# Mutations in a nanobody against a sucrose-specific PTS component

## The surface and the starting design

The binder covers a largely hydrophobic patch, built from loops and strands of the target, with acidic residues among the oily ones. The target is the sucrose-specific IIABC component of the PTS system from Bacillota, a protein family that couples sugar uptake to phosphorylation; the sequence shown may be a single domain of it. The binder is a nanobody, numbered here sequentially along its chain rather than by an antibody scheme. All structures and binding effects described below are outputs of computation, not laboratory measurements.

Target sequence: MSWLKKMFGDGEPAEKSTISKEVRRQDELVLAPASGQAFPLVEAKDPVFANGIMGQGIAIEPTDGMVYAPFDAQVTIAFETKHAYGLKAPGGAEVLIHIGIDTVSLNGDGFKQMVKQGDFVKSGELLGSFDREKIVAAGLGTTIMVIVTNTIDYTSITSLVEGSVVHGTPLLKLEI

Starting nanobody sequence: EVQLVESGGGLVQAGGSLRLSCVASGITLSEKFTAWYRQPPGNERDWVATIKDGRPSYADSVKGRFTVSRDNAKNTLYLQMNSLEPEDTATYYCWDFSKAIWGQGTLVTVSS

The two are predicted to dock like this:
């Protein structure tokens, strides 16, 4: 029983609910999947994701080419083009990590994928890598977008950092 | 090969109607997110309409005039555009979450 329960052992109201065999939806902490400069999603230059219609989130301009799991999760989507990952946490959070802008057009060139759809990953596990220089040489943006695709399930999604971030640092707080 | 192909664009008088189609091949249209965007001449690509988790939503500029729908048997996303205005002139694109891809676009020109 991976209890993320150490947070609930202190008598917090959410922990007083009866826990069934299945994990109920709960607050989630999304760790930074990449190191770089974090900034508001609306400032990303991506017509699909920046407007928040897919979900709320945050952007990271990466300083290296590595992408890590933001929490324990099942990989629900690992795109054949290796530029994006869909992840679902046991507590119900659904997060899309999208590497770059229009990078699907590279057809996986410059990307390596260390996981596949259906895999279970632990927080901090390497999902894949990307060649920042190749993306830039193609005339594309390198911005990583971290999107909570089930935003409607939460009452708030709060950015916990602005500016410099190291992967594994708390990035977003999702509250029921 | 995976692709989205838009069709149904053309020249139409203000007040007229057009129905756009986006046919997916090589992939099934996403149940999570599929959408129409448009790019007016010389401008950025703007969101028009989305079906997300089965629910349609619309940009304010098109509410009440445009209707998005899908036919899963035909693997096709539709945009019914009524009461067209010259400001609706744009290249219309579909986008689908399953492979995070764009179509090639179909041009709509609304003349006054």
């Amino acid at each position: 029983m991976s209890w993320l329960k150490k947070m609930f052992g202190d008598g917090e109201p959410a922990e007083k609910s009866t826990i069934s065999k299945e994990v109920r939806r709960q607050d989630e902490l999304v760790l930074a999947p990449a190191s770089g400069q974090a900034f508001p999603l609306v400032e990303a230059k991506d017509p699909v994701f920046a407007n928040g219609i897919m979900g709320q989130g945050i952007a990271i301009e990466p300083t290296d080419g590595m992408v890590y799991a933001p929490f324990d999760a099942q990989v629900t989507i690992a795109f054949e083009t290796k530029h994006a990952y869909g992840l679902k946490a046991p507590g119900g959070a659904e997060v899309l990590i999208h590497i770059g802008i229009d990078t699907v057009s590279l057809n996986g060139d410059g990307f390596k994928q260390m996981v596949k759809q259906g895999d279970f990953v632990k927080s901090g596990e390497l999902l894949g890598s990307f060649d920042r220089e190749k993306i830039v040489a193609a005339g594309l943006g390198t911005t990583i977008m971290v999107i909570v695709t089930n935003t409607i399930d939460y009452t708030s999604i709060t950015s916990l950092v602005e500016g410099s971030v190291v992967h594994g640092t708390p990035l977003l707080k999702l509250e029921i | 090969e995976v692709q989205l192909v838009e069709s149904g664009g053309g020249l139409v008088q203000a007040g007229g109607s057009l129905r756009l189609s986006c046919v997916a091949s090589g992939i099934t249209l996403s149940e999570k997110f599929t959408a129409w965007y448009r790019q007016p001449p010389g401008n950025e690509r703007d969101w028009v309409a989305t079906i997300k988790d089965g629910r349609p939503s619309y940009a304010d500029s098109v509410k009440g005039r445009f209707t998005v729908s899908r036919d899963n048997a035909k693997n096709t996303l539709y945009l019914q555009m009524n009461s067209l205005e010259p400001e609706d002139t744009a290249t219309y694109y579909c986008w689908d979450f399953s492979k995070a891809i764009w179509g090639q676009g179909t041009l709509v020109t609304v003349s006054s």

In the starting model, the binder's Phe33 (CDR1), Trp47 (framework) and Thr50 (CDR2) all lie against target Ile53. Target Met54 is shared by binder Phe33, Lys52, Trp95 and Phe97. Binder Tyr37 and Trp102, both framework residues, cover target Pro47 and Val48. Two salt bridges join the chains: binder Lys32 with target Glu94, and binder Lys99 with target Glu80. The starting design is the first current lead.

## Phe33→Lys

Phe33 sits in CDR1, where its ring rests on target Ile53 and Met54. The mutation replaces that ring with a long, positively charged chain.

The variant is computed to be strongly unfavorable, and the starting design remains the current lead. The model no longer places the binder reliably, so no contacts can be assigned to Lys33. A likely reason is that a charged group is poorly suited to two hydrophobic neighbors.

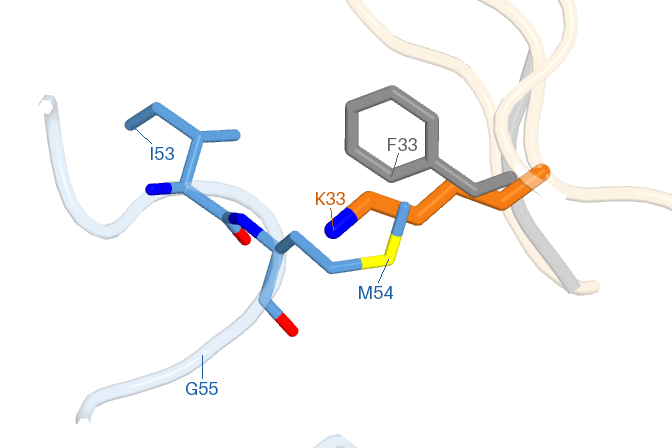
Phe33→Lys laid onto the earlier design's pose, with the old side chain in gray, the new one in orange and target Ile53, Met54 and Gly55 in blue. The close-ups each come from a single predicted structure, whose polar contacts are dashed; the text goes by what most predictions agree on, which may be fewer bonds.

## Lys52→Arg

Lys52, in CDR2, lies along target Met54 and hydrogen-bonds to the backbone of target Thr149. Arginine keeps the positive charge but has a larger head group.

Predicted binding is reduced. Arg52 hydrogen-bonds to the backbone of target Ile53, Met54 and Thr149, yet it no longer packs against Met54, and binder Thr50 loses its contact with Ile53. The extra hydrogen bonds apparently do not make up for the lost packing. Lys52 stays in the lead.

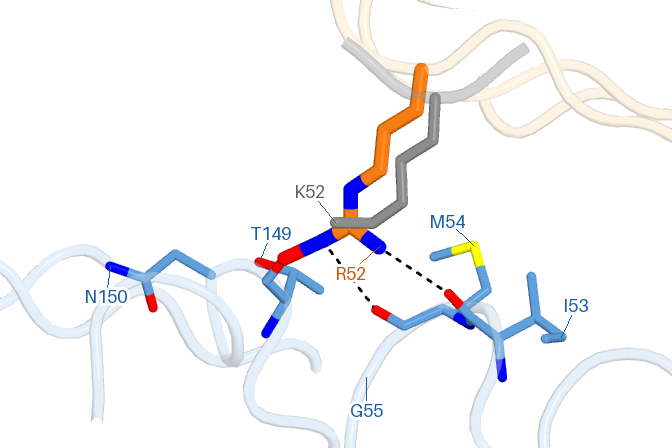
Lys52→Arg, shown with target Ile53, Met54, Gly55, Thr149 and Asn150.

## Phe33→Tyr/Ser98→Asn/Lys99→Gln

This variant combines one mutation in CDR1 with two in CDR3. Phe33 covers target Ile53 and Met54, Ser98 makes only slight contact with target Phe79, and Lys99 forms the salt bridge with target Glu80. Tyrosine retains an aromatic ring, while glutamine gives up the charge of lysine.

The combination is predicted to bind more weakly than the current lead, which is unchanged. Tyr33 keeps both of Phe33's contacts, and Asn98 still grazes Phe79. Gln99 has only slight contact with target Phe79 and Val104. Loss of the Glu80 salt bridge is a plausible contributor, since glutamine is uncharged, but the three effects cannot be separated.

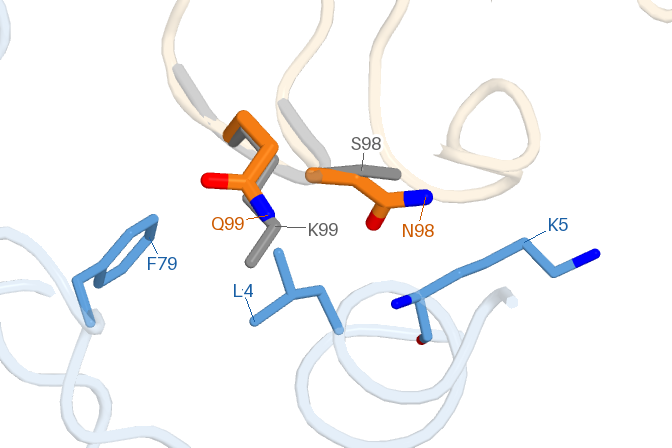
Lys99→Gln and Ser98→Asn, with the old binder laid onto the new pose, near target Leu4, Lys5 and Phe79.

## Trp95→Tyr/Ser98→Thr/Ala100→Val

All three mutations fall in CDR3. Trp95 spans target Val48, Phe49 and Met54; Ser98 brushes target Phe79; Ala100 packs on that same phenylalanine. The first mutation trades a large aromatic side chain for a smaller one, and the other two add a little bulk.

Predicted binding is greatly reduced, and none of the mutations is carried forward. With no dependable placement of the binder, the new contacts cannot be read. The smaller ring at position 95 may cover less of the hydrophobic surface, but the blame cannot be assigned to any one change.

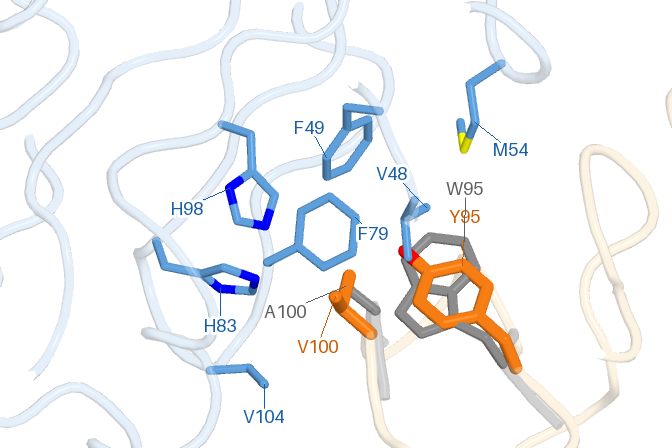
Ala100→Val and Trp95→Tyr, shown with target Val48, Phe49, Met54, Phe79, His83, His98 and Val104.

## Lys52→Val

Here Lys52, which packs on target Met54 and hydrogen-bonds to the Thr149 backbone, becomes a short, uncharged, branched residue.

The mutation is computed to be highly unfavorable, so lysine is retained. The predicted pose is too uncertain to show what Val52 touches. Valine's side chain cannot form a hydrogen bond, which probably accounts for part of the loss.

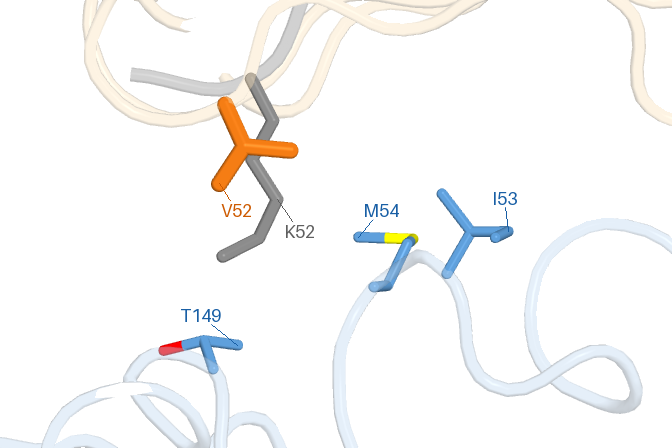
Lys52→Val, shown with target Ile53, Met54 and Thr149.

## Phe33→Ser/Phe97→Trp/Ser98→Ala

Phe33 contacts target Ile53 and Met54 from CDR1. In CDR3, Phe97 packs on target Met54, Ile77 and Leu96, beside the lightly placed Ser98. The variant shrinks position 33 to a small polar residue, enlarges position 97 and removes the hydroxyl at position 98.

It is predicted to bind far more weakly, and the current lead stands. No trustworthy arrangement of the new side chains emerges. Serine offers little hydrophobic surface to Ile53 and Met54, a likely handicap, although the larger tryptophan could also contribute.

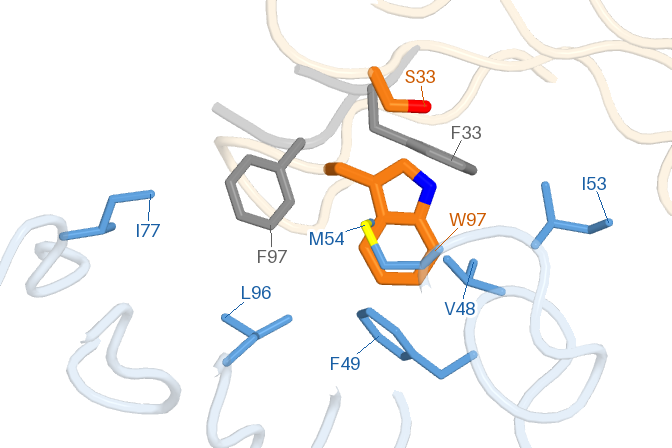
Phe97→Trp and Phe33→Ser laid onto the earlier design's pose, near target Val48, Phe49, Ile53, Met54, Ile77 and Leu96.

## Phe97→Tyr

Phe97 in CDR3 rests on target Met54, Ile77 and Leu96. Tyrosine has the same ring with a hydroxyl added.

Predicted binding is essentially unchanged, and the lead keeps phenylalanine. Tyr97 touches the same three target residues, which suggests that the shared ring does the work and the hydroxyl adds nothing decisive.

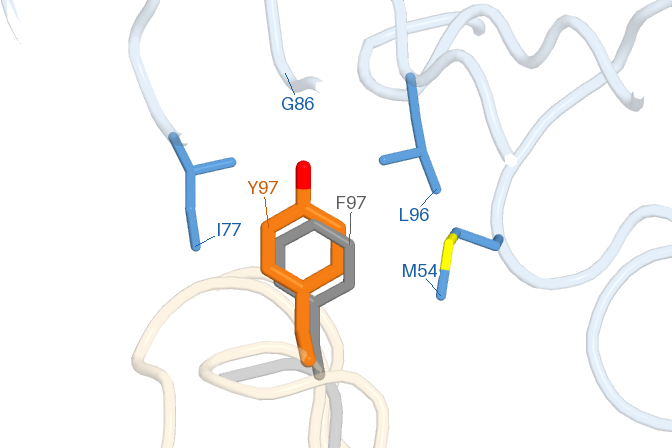
Phe97→Tyr, shown with target Met54, Ile77, Gly86 and Leu96.

## Thr50→Ile

Thr50, in CDR2, packs against target Ile53. Isoleucine is larger and wholly hydrophobic, like the target residue it faces.

The mutation is computed to be unfavorable and is not kept. Ile50 still packs on Ile53, but neighboring binder Lys52 changes its role: it loses its packing on target Met54 and gains a hydrogen bond to that residue's backbone. The added bulk may disturb Lys52, outweighing any hydrophobic benefit.

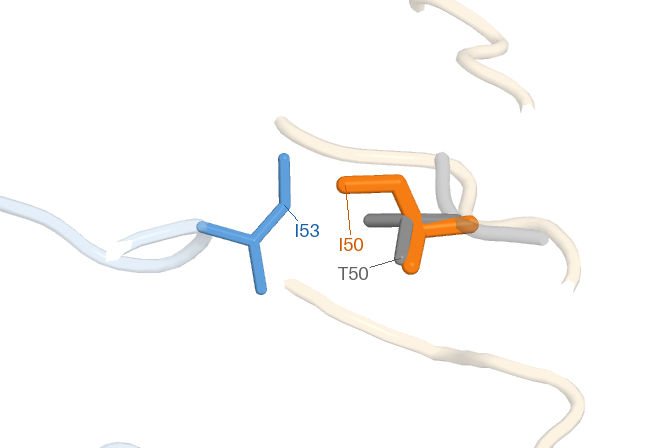
Thr50→Ile, shown with target Ile53.

## Thr50→Ser/Ser98→Leu/Ile101→Tyr

Thr50 contacts target Ile53, Ser98 makes slight contact with target Phe79, and Ile101 does the same with target Val104. The variant trims position 50 and places larger side chains at the two CDR3 positions.

Predicted binding is reduced relative to the unchanged lead. Tyr101 now packs on Val104, and Leu98 lightly touches target Ile77 and Phe79, but Ser50 has little hold on Ile53. Elsewhere, binder Lys99 loses its salt bridge with target Glu80 and binder Trp102 leaves target Pro47. These losses may outweigh the new contact at Val104; which mutation causes them remains open.

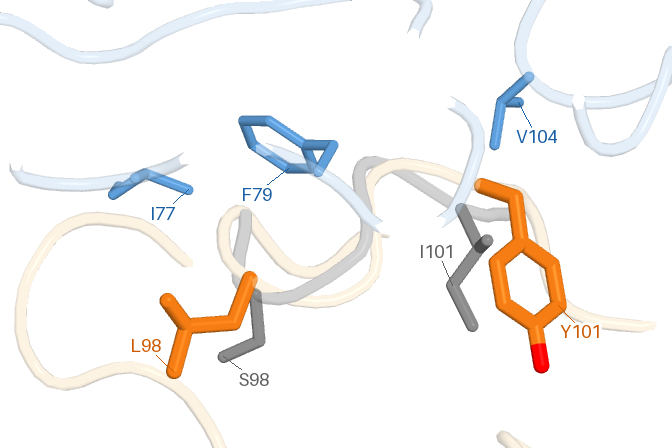
Ile101→Tyr and Ser98→Leu, shown with target Ile77, Phe79 and Val104.

## Lys32→Phe/Phe97→Tyr/Ser98→Gly

Lys32 in CDR1 forms a salt bridge with target Glu94. Phe97 packs on target Met54, Ile77 and Leu96, and Ser98 brushes target Phe79. The variant exchanges a charge for a ring, adds a hydroxyl and strips a side chain.

It is predicted to bind more weakly, so the lead does not change. Phe32 packs on target Met54 and Thr149, and Tyr97 adds Phe79 to its earlier contacts. Gly98 lightly touches Ile77 and Phe79, while binder Ala100 loses Phe79. Because Phe97→Tyr alone is neutral, suspicion falls on the other two mutations. An uncharged ring cannot replace the salt bridge with Glu94, a probable but unisolated cause.

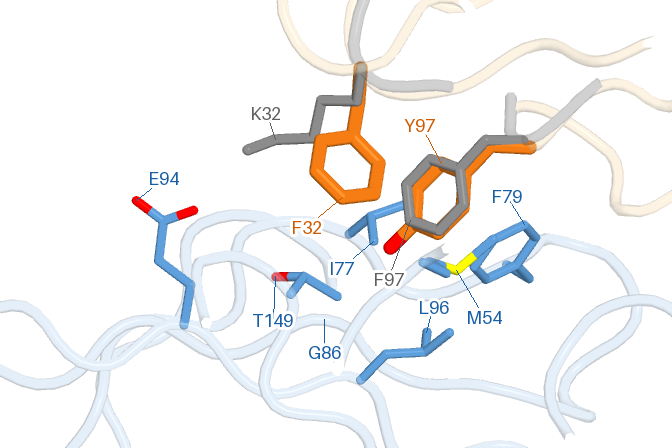
Phe97→Tyr and Lys32→Phe, shown with target Met54, Ile77, Phe79, Gly86, Glu94, Leu96 and Thr149.

## Phe33→Leu/Lys52→Ser/Phe97→Leu

Two aromatic residues become leucine: Phe33, on target Ile53 and Met54, and Phe97, on target Met54, Ile77 and Leu96. At the same time Lys52, which packs on Met54 and bonds to the Thr149 backbone, becomes a short polar residue.

The variant is computed to be strongly unfavorable, and all three original residues remain. The binder's placement is not reliable enough to describe new contacts. Serine has neither the length nor the charge of lysine, which may matter here, but this combination does not show how the loss is shared.

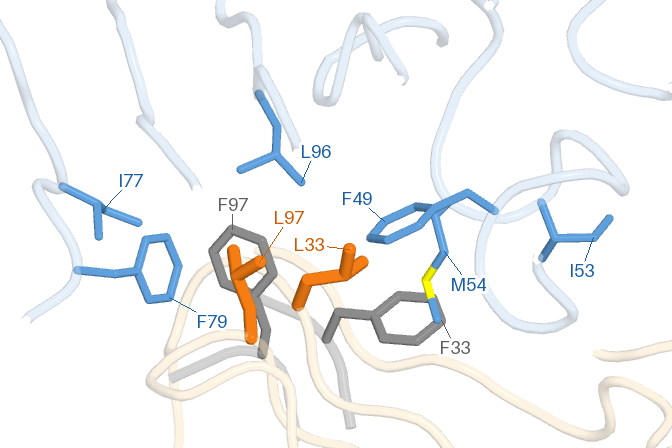
Phe97→Leu and Phe33→Leu, shown with target Phe49, Ile53, Met54, Ile77, Phe79 and Leu96.

## Arg55→Tyr/Phe97→Leu/Ala100→Leu

Arg55 in CDR2 has only a slight contact with target Ile152. Phe97 covers target Met54, Ile77 and Leu96, and Ala100 packs on target Phe79. The variant puts a ring at position 55, removes one at 97 and enlarges the small side chain at 100.

Predicted binding is improved, and all three mutations enter the current lead. Tyr55 has no lasting target contact. Leu97 retains only Met54, while Leu100 packs on both Phe79 and His83. The larger hydrophobic side chain at position 100 is a reasonable candidate for the gain, though the combination does not isolate it.

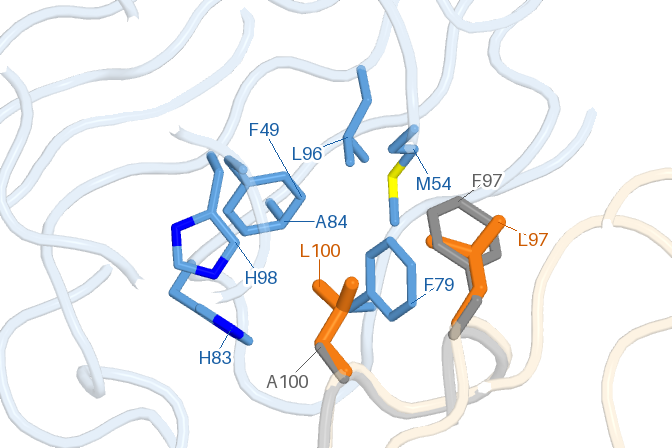
Ala100→Leu and Phe97→Leu, shown with target Phe49, Met54, Phe79, His83, Ala84, Leu96 and His98.

## Phe33→Val

In the new lead, Phe33 still packs on target Ile53 and Met54. Valine is also hydrophobic, but smaller and without a ring.

This variant is predicted to bind much more weakly, and phenylalanine stays. No secure pose is available from which to read Val33's contacts. Its smaller size probably leaves it unable to cover what the aromatic ring covers.

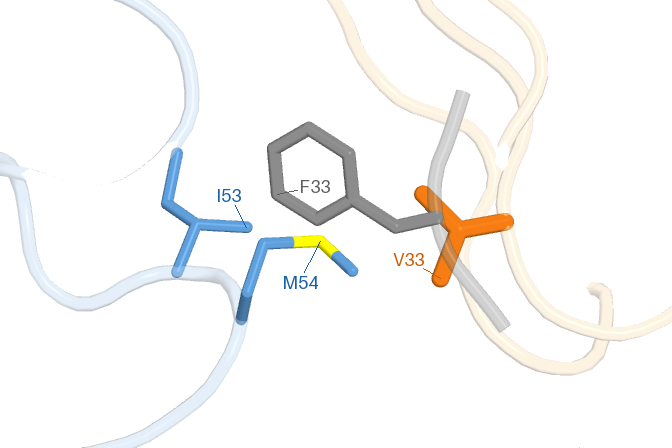
Phe33→Val, shown with target Ile53 and Met54.

## Leu100→Met

Leu100, in CDR3, packs on target Phe79 and His83. Methionine is likewise hydrophobic, but its chain is longer and unbranched.

The mutation is computed to be favorable, and Met100 joins the lead. It packs on target Phe49, Phe79, His83, Ala84, Leu96, His98 and Val104, while binder Trp102 gives up Pro47. The longer, flexible side chain likely gains by reaching more of this mostly hydrophobic surface.

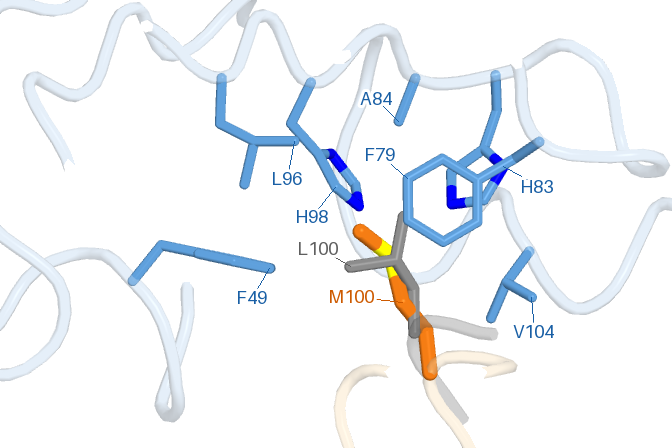
Leu100→Met, shown with target Phe49, Phe79, His83, Ala84, Leu96, His98 and Val104.

## Lys52→Ser

Lys52 retains its packing on target Met54 and its hydrogen bond to the Thr149 backbone in the current lead. This variant changes it alone to serine.

Predicted binding is severely reduced, and the mutation is dropped. The binder shifts in the model, Ser52 finds no stable target contact, and binder Lys32 loses its salt bridge with target Glu94. Serine is probably too short to take over lysine's contacts.

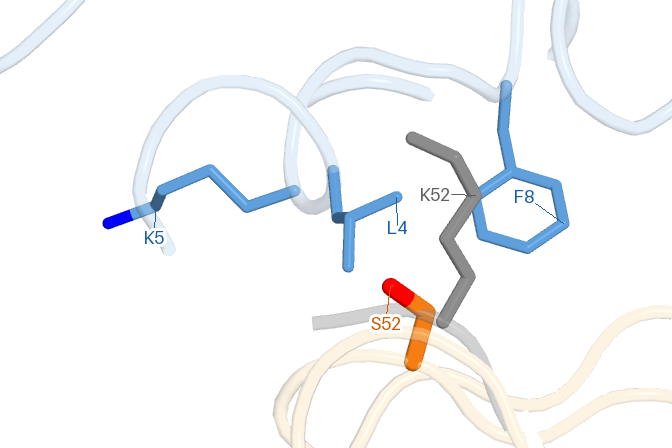
Lys52→Ser, with the old binder laid onto the new pose, near target Leu4, Lys5 and Phe8.

## Tyr55→Arg

Tyr55 has no lasting contact with the target. The mutation restores the arginine of the starting design and, with it, a positive charge.

Predicted binding is unchanged, and the lead keeps Tyr55. Arg55 only grazes target Ile152, consistent with a position that contributes little. It also suggests that Tyr55 was not an important source of the earlier gain made alongside Leu97 and Leu100.

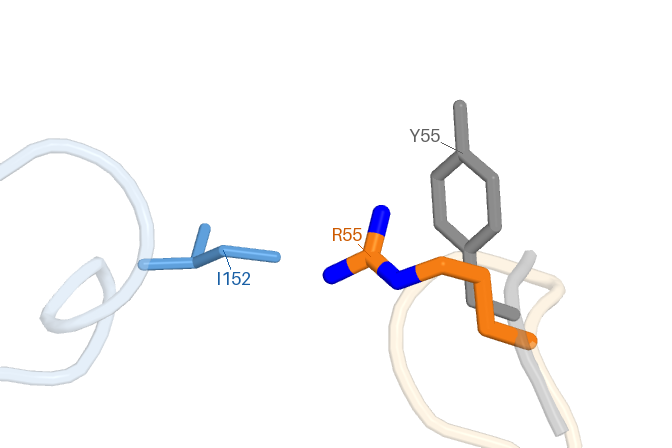
Tyr55→Arg, shown with target Ile152.

## The final design

The best design carries Arg55→Tyr, Phe97→Leu and Ala100→Met relative to the start, and it is predicted to bind far more tightly. Its modelled interface is confident and keeps both salt bridges.

Final nanobody sequence: EVQLVESGGGLVQAGGSLRLSCVASGITLSEKFTAWYRQPPGNERDWVATIKDGYPSYADSVKGRFTVSRDNAKNTLYLQMNSLEPEDTATYYCWDLSKMIWGQGTLVTVSS

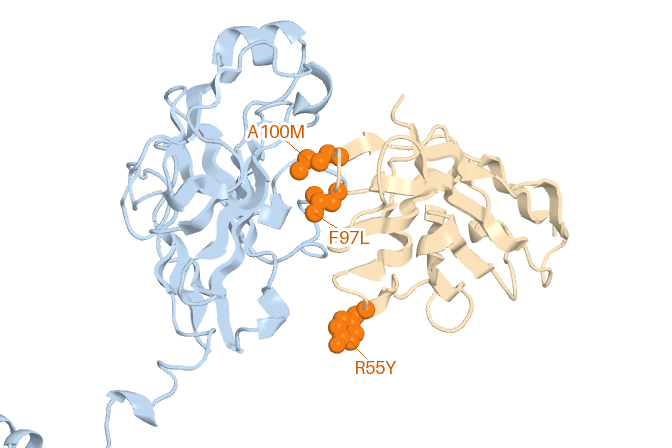
The whole final complex, with the target in pale blue, the binder in pale orange and the side chains that differ from the start as orange spheres.

## What this target wants from a binder

The predictions favor an aromatic residue at binder position 33, against target Ile53 and Met54. Phenylalanine is the best residue tried. Lysine and valine each fail badly on their own, and serine and leucine appear only in failing combinations. Tyrosine keeps the contacts, but its own effect is unknown because it was tried only with other mutations.

Position 52 favors lysine, which combines packing on Met54 with a hydrogen bond to the Thr149 backbone. Arginine is a plain step down, while valine and serine are far worse. Nearby, threonine is preferred to isoleucine at position 50.

Position 100 favors a long, flexible hydrophobic side chain. Methionine improves on leucine in a direct comparison, and its contacts extend from target Phe49 to Val104. Position 97 is more tolerant: phenylalanine and tyrosine are equivalent in the starting background, and leucine is accepted in the final design, though its separate effect is unknown.

Lysines at positions 32 and 99 suit target Glu94 and Glu80, and tryptophan at 95 covers Val48, Phe49 and Met54. Replacing any of them coincides with weaker predicted binding, but always alongside other mutations, so these preferences are provisional. The same caution applies to position 98, where no replacement was tested alone. Position 55 appears free to vary between arginine and tyrosine.

What the predictions advise against is most clearly a charge or a small side chain at position 33, and the loss of lysine's length and charge at position 52.